The starting design is a 72-residue, three-helix minibinder against a Lactobacillaceae protein containing a Firmicutes-type TetR transcriptional regulator C-terminal domain.

Target sequence: MFHVKRDKRSQASAALVVSGLYQCLEEKAFDKITIADIQSVSSVGRATFYRLFDRLSDVLAYECNNVIDHFVQSNALINANDQFTVFFTDWMTHDVLLETLMTSGNSELLYFAFREHADELGRLLSPKVELSSYELDFFINIATSALIASLDTWVKHDRQETPNQLATMMRVTLRTVNESLNG

Starting binder: SELEEEFKVLASIAKRLANISKDPEEKKELEGLYELAEKLAEKAKNGEISPEKARALIIAIFWIIMEFMFSN

Here is the predicted structure of the unmutated complex.
Amino acid sequence: MFHVKRDKRSQASAALVVSGLYQCLEEKAFDKITIADIQSVSSVGRATFYRLFDRLSDVLAYECNNVIDHFVQSNALINANDQFTVFFTDWMTHDVLLETLMTSGNSELLYFAFREHADELGRLLSPKVELSSYELDFFINIATSALIASLDTWVKHDRQETPNQLATMMRVTLRTVNESLNG
Amino acid sequence: SELEEEFKVLASIAKRLANISKDPEEKKELEGLYELAEKLAEKAKNGEISPEKARALIIAIFWIIMEFMFSN
Repeated sequence: MFHVKRDKRSQASAALVVSGLYQCLEEKAFDKITIADIQSVSSVGRATFYRLFDRLSDVLAYECNNVIDHFVQSNALINANDQFTVFFTDWMTHDVLLETLMTSGNSELLYFAFREHADELGRLLSPKVELSSYELDFFINIATSALIASLDTWVKHDRQETPNQLATMMRVTLRTVNESLNG
Repeated sequence: SELEEEFKVLASIAKRLANISKDPEEKKELEGLYELAEKLAEKAKNGEISPEKARALIIAIFWIIMEFMFSN
């Protein structure tokens, strides 16, 4: 779990740790990176690191929350003609994080981050129907699973598809399944 | 089961979207989706569909619903 508080010092120290992680990922896989490696490139001391993070994967969790929080606060969904394309376009700018999550067995951190932002995402999308708390719990679980599966497939394809192509392929696949089941 | 409940939630959303839709073709598609999700919920309850296949169908139905639920 990460414990990054809102004060400027905690935020600045956490940002140096995240930047250090990205620098380390340029040279080696996540499972080979140590906290000492991050300390070396970030200049953040051991005591400060453990005040903010319990372990290295909590840095990933923190960054997942930052990415989703920034996406939500950017209001990219408000005027979008295609929310799916906008979503995948945003993740295209975070390719190192995405690949790291999917190849290091840490995709569940993305689930946690989506769940932490469920109310904000629902509000920004302005759904035509109001969901009860019971329905929202299941809908978030389904939505998170669907998004993670789509992102995982995209990474496995070396992200060959553009965001628009991926959104289009999802729509075509769904239409084909619907026709098969109705036949 | 969790799979049964997921299909039921998708069915409920599809039905409510169908009830508010002003487009006859959209309404027909959403009503068909409601009936399909209800049928799949029953199959999941009775163990008549593998969990892997059920999960794939839940995701497929979810993406169709997303297009109607969060349209611009």

All structures and binding outcomes here are computer predictions, not measurements.

Binder helix 1 lies against target F138, F139 and I142, with polar links to Y134 and E135. Helix 3 sets F62, W63, M66, M69 and F70 on a largely hydrophobic target surface that includes F84, L125, F139 and A146, while helix 2 touches target L181. Mutations are always in the binder, and residues numbered above 72 are the target's. Each variant is built on and compared with the incumbent, the best design so far.

## Variant 1: A60M, W63L

In helix 3, A60 touches target L174, and W63 rests on F84, A146 and L147. With A60M and W63L in place, predicted binding stays about level, so the starting design remains the incumbent. M60 reaches V177, and L63 shifts to M170 and L174, apparently trading one hydrophobic patch for another.

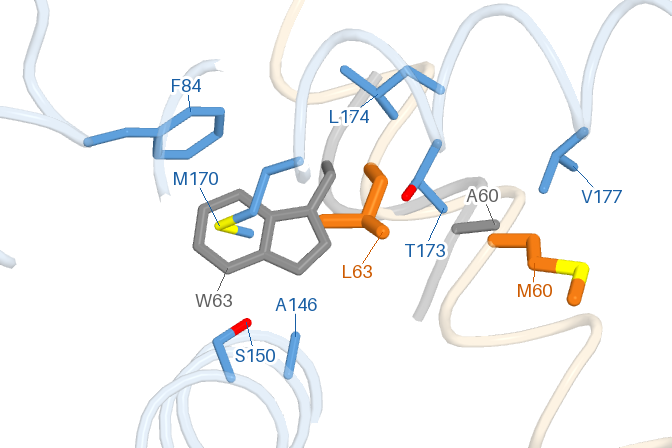
W63L and A60M near target F84, M170, L174 and V177, with old side chains gray, new ones orange and target residues blue. These views use one predicted model apiece and draw its polar contacts as dashes; the text follows the consensus of the predictions, so the two can differ.

## Variant 2: E6Q, W63F

E6 lies against target F138 and I142 and hydrogen-bonds to N141; W63 covers F84, A146 and L147. For the E6Q, W63F variant, modelled binding persists at similar strength, and the incumbent stays. Q6 keeps the packing without the hydrogen bond, and F63 meets F84, A146 and L174. Neither that bond nor the larger ring seems essential.

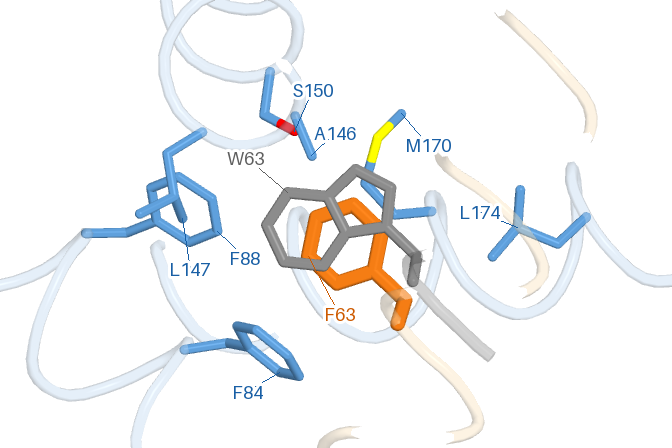
W63F among target F84, A146, L147 and L174.

## Variant 3: E6V, R16N

E6 contacts target F138, N141 and I142, while R16 bonds to the E130 backbone and forms a salt bridge with E135. With E6V and R16N, the binder is predicted to hold the target less firmly, and both are dropped. No reliable bound structure emerges. Short, neutral asparagine cannot keep the salt bridge, but either mutation could be responsible.

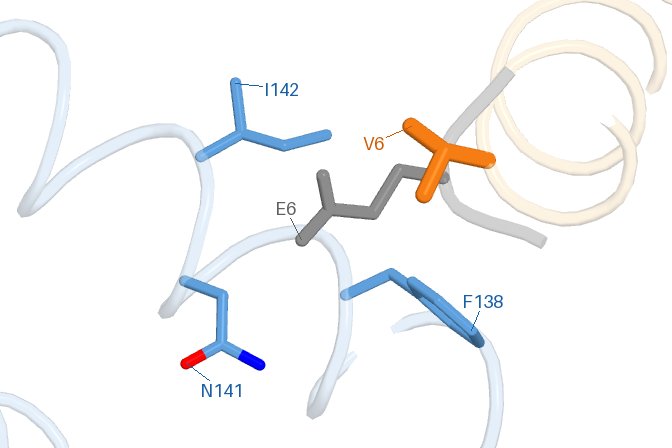
E6V beside target F138, N141 and I142.

## Variant 4: M66F, F68Y

M66 sits against target F84 and F139, and the F68 backbone hydrogen-bonds to K128. With M66F and F68Y in place, predicted binding rises, making this the incumbent. F66 contacts Q83, F84 and L125, Y68 keeps the backbone bond, and binder I61 picks up L174. Reaching L125 may help, though the two mutations are not tested separately.

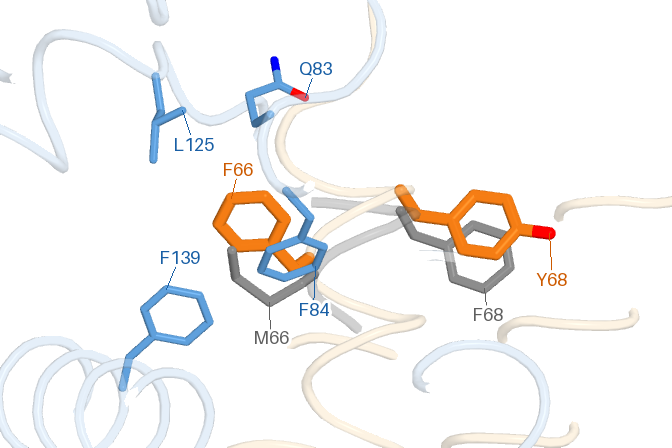
M66F and F68Y with target Q83, F84, L125 and F139.

## Variant 5: L57W, I59L

L57 touches target V177, and I59 touches A146. For the L57W, I59L variant, computed binding strength is little changed, and neither mutation is kept. W57 moves to L181 and L59 stays on A146. A new salt bridge from binder E29 to R175 may be offset by packing lost at I61 and M69.

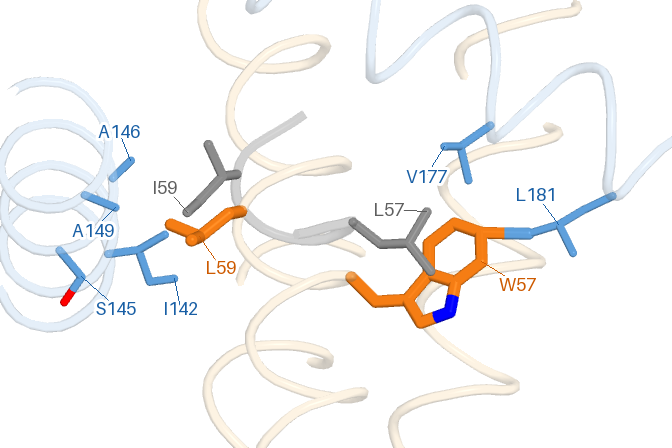
L57W and I59L near target A146, V177 and L181.

## Variant 6: L36V, E67D

In the incumbent, L36 of helix 2 leans on target L174 and N178, and E67 pairs with R171. With L36V and E67D, the modelled binder holds the target more firmly, and both carry forward. V36 meets L181, and D67 preserves the salt bridge. Binder L33 gains L174 and K53 bonds to the S180 backbone, while some helix 3 packing goes. The shorter side chains may let the helices settle differently.

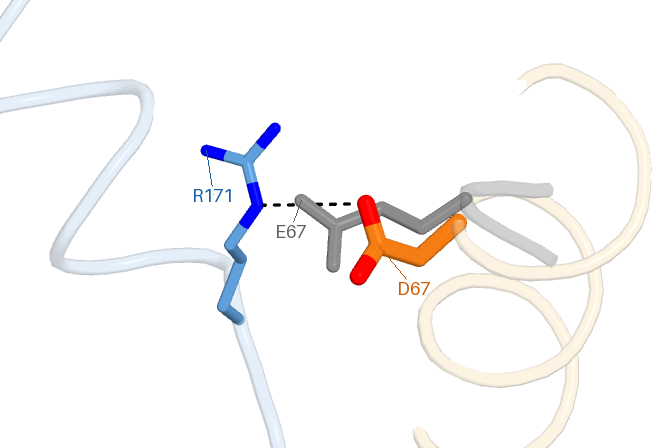
E67D opposite target R171.

## Variant 7: G32I, F62Y

G32 only grazes target L174, while F62 nestles among F139, I142, A143 and A146. With G32I and F62Y in place, predicted binding falls sharply, and the incumbent stands. I32 packs against L174, and Y62 loses A146. A hydroxyl in this nonpolar site is plausibly costly, though added bulk at position 32 may also matter.

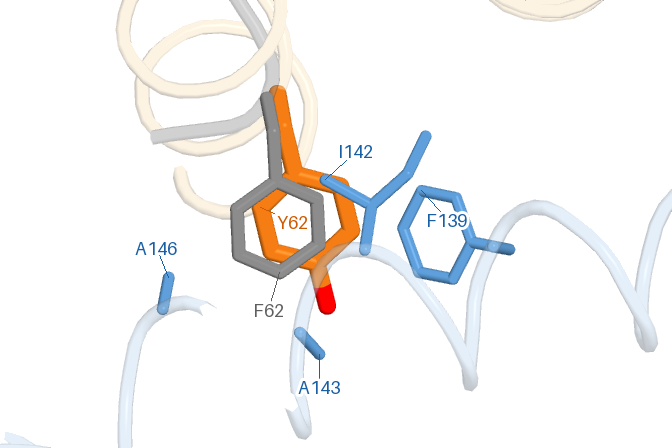
F62Y among target F139, I142, A143 and A146.

## Variant 8: I61L, F62Y

I61 touches target V177, and neighbouring F62 occupies its site between F139 and A146. For the I61L, F62Y variant, expected binding strength shrinks greatly, and the pair is discarded. L61 turns to L174, and binder K53 loses its bond to S180. Y62 keeps the old ring's partners and adds F84, so any penalty there likely comes from burying a polar group.

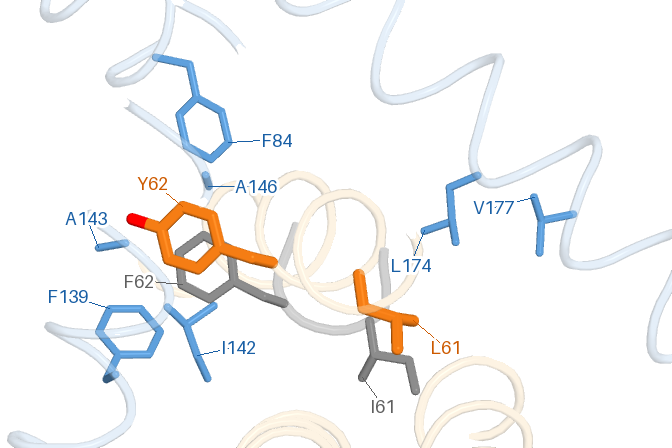
F62Y and I61L with target F139, A146, L174 and V177.

## Variant 9: F62Y, F70K

F62 fills the same site; F70 lies along target L125, S126, P127 and F139, its backbone bonded to Q83. With F62Y and F70K, the binder is predicted to hold the target far less firmly, leaving the incumbent unchanged. The complex is too uncertain to read contacts from, but both mutations bring polarity to largely hydrophobic surfaces, a likely liability.

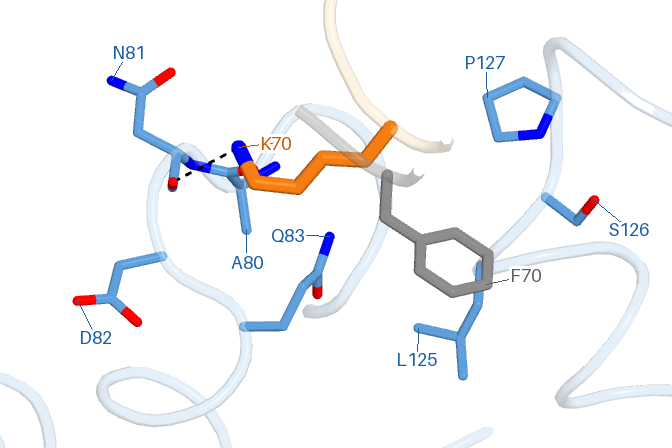
F70K near target Q83, L125, S126 and P127.

## Variant 10: R16K, L40A

R16 engages target E135 and the E130 backbone, and L40 of helix 2 touches L181. With R16K and L40A in place, computed binding rises, giving a new incumbent. K16 keeps both polar links and adds V129. A40 still touches L181, and its small size may let helix 2 approach: binder K39 now hydrogen-bonds to N182, and K43 to the L181 backbone. Either mutation could supply the gain.

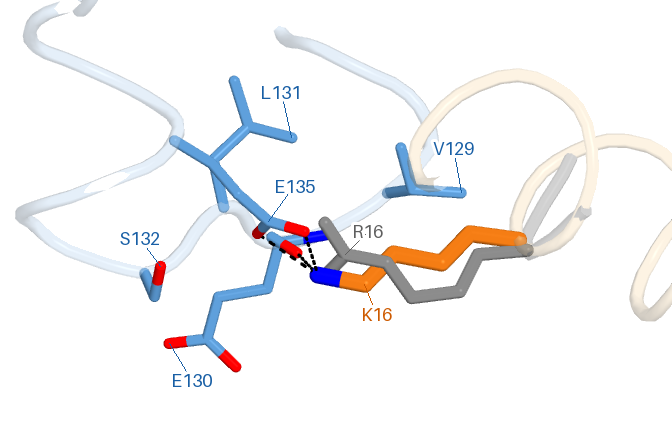
R16K beside target V129, E130 and E135.

## Variant 11: L57M, F66L

L57 now rests on target V177 and L181, and F66 on Q83, F84 and L125. For the L57M, F66L variant, predicted binding strength grows, and it becomes the incumbent. M57 contacts S180 and L181, and L66 retains F84 and L125. Binder I59 gains S145 and W63 regains A146, suggesting that the pair lets helix 3 seat better.

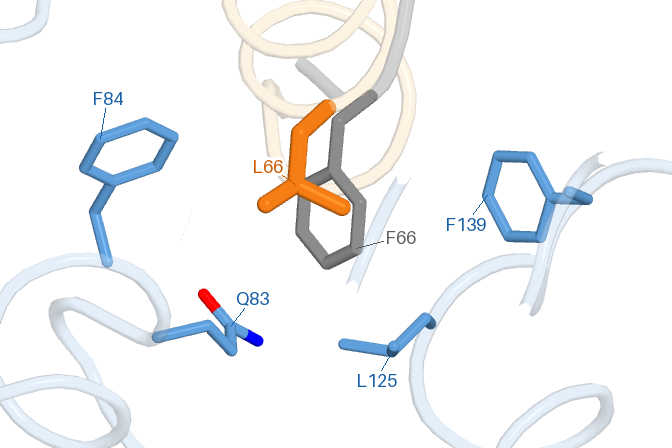
F66L among target Q83, F84, L125 and F139.

## Variant 12: I59K, F70V

I59 covers target S145 and A146, while F70 spans Q83, F84, L125 and P127. With I59K and F70V, the modelled binder holds the target much less firmly, and neither is retained. K59 scarcely reaches A146, V70 loses F84 and P127, and binder L33 and V36 leave L174. Lost hydrophobic coverage is the likely cause.

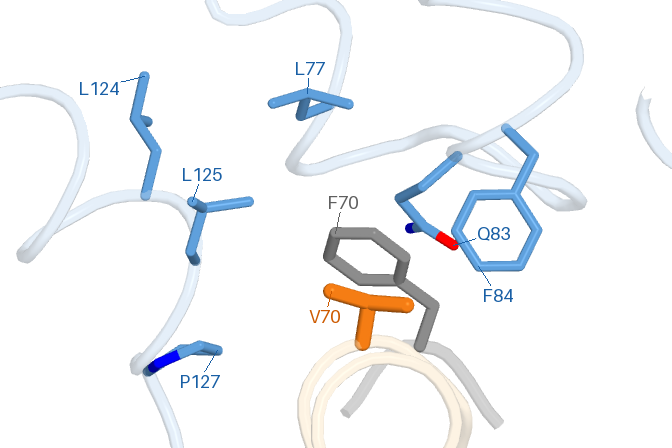
F70V with target Q83, F84, L125 and P127.

## Variant 13: L33I, Y68A

L33 of helix 2 touches target L174, and Y68 bonds through its backbone to K128. With L33I and Y68A in place, predicted binding falls, so the incumbent stays. Both contacts survive, although binder V36 loses L174 and I59 loses S145. The mutated residues' own contacts do not explain the decline.

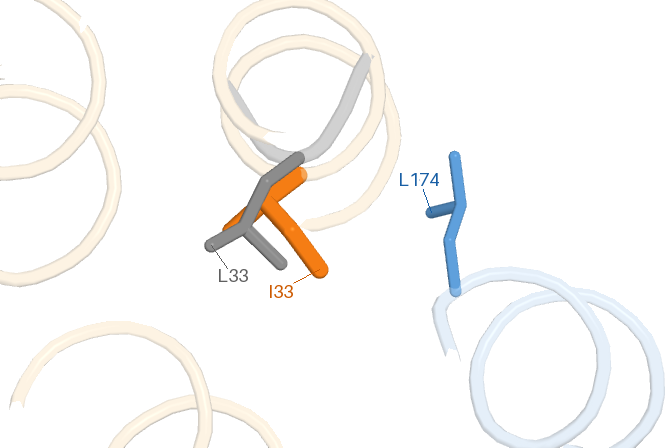
L33I beside target L174.

## Variant 14: I13S, G32Q

I13 of helix 1 packs against target L131 and F139, and G32 lies at the edge of L174. For the I13S, G32Q variant, computed binding strength shrinks, and it is set aside. Q32 reaches L174, but S13 hardly meets its partners, and binder V9, I20 and V36 lose some packing. Small, polar serine probably leaves a gap, though Q32 may contribute.

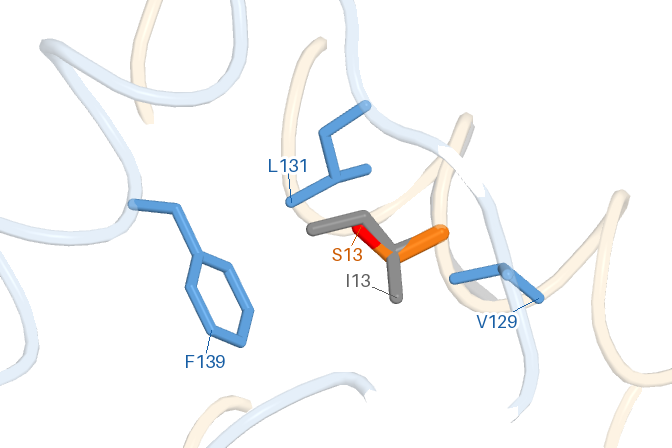
I13S near target V129, L131 and F139.

## Variant 15: V36N, M69Y

V36 contacts target L174 and N178, and M69 lies on the loop at S126, P127 and V129. With V36N and M69Y, the binder is expected to hold the target far less firmly, and both are rejected. Y69 adds L125 and F139, but N36 shifts to N182, binder L33 loses L174, and K39 loses L181. Polar asparagine may unseat helix 2, or the bulky tyrosine may tilt the binder.

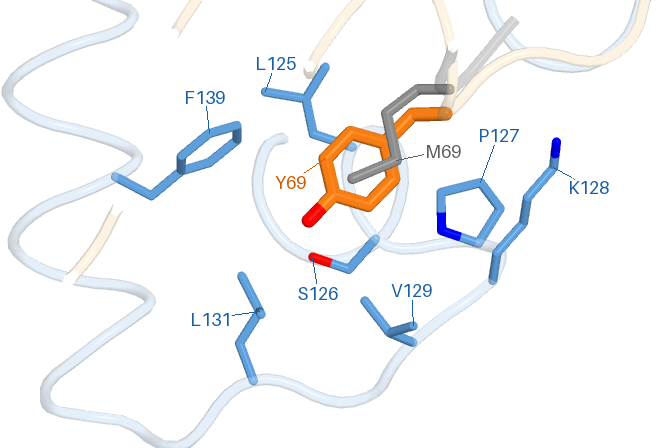
M69Y along target L125, P127, V129 and F139.

## The resulting design

The best design is variant 11, with far better predicted binding than the start and a confidently modelled interface. It carries R16K, L36V, L40A, L57M, M66L, E67D and F68Y.

Final binder: SELEEEFKVLASIAKKLANISKDPEEKKELEGLYEVAEKAAEKAKNGEISPEKARAMIIAIFWIILDYMFSN

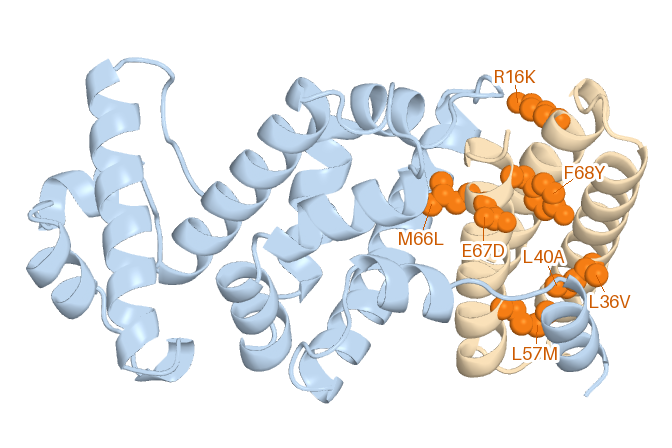
The final complex, with the target pale blue, the binder pale orange and side chains that differ from the start as orange spheres.

## What the predictions favor

Because mutations come in pairs, preferences at single positions are inferences. The predictions favor a hydrophobic face on helix 3: phenylalanine at 62 against target F139, I142, A143 and A146, phenylalanine at 70 over F84, L125 and P127, and an aliphatic residue at 59. Position 66 appears to suit a nonpolar side chain reaching F84 and L125, with no need for a ring, while 57 and 63 accept several hydrophobic shapes.

On helix 1, the models favor isoleucine at 13 and a long, positive side chain at 16 for target E135. An acid at 67 complements target R171. On helix 2, compact nonpolar residues at 36 and 40 accompany better predicted binding, with nearby binder lysines bonding to the backbone at the target's C-terminal end.

The clearest thing to avoid is tyrosine at 62, which accompanies a large predicted loss with three different partner mutations. With less certainty, the predictions also disfavor lysine or valine at 70, charge at 59, polar residues at 13 and 36, a short neutral residue at 16, and added bulk at 32.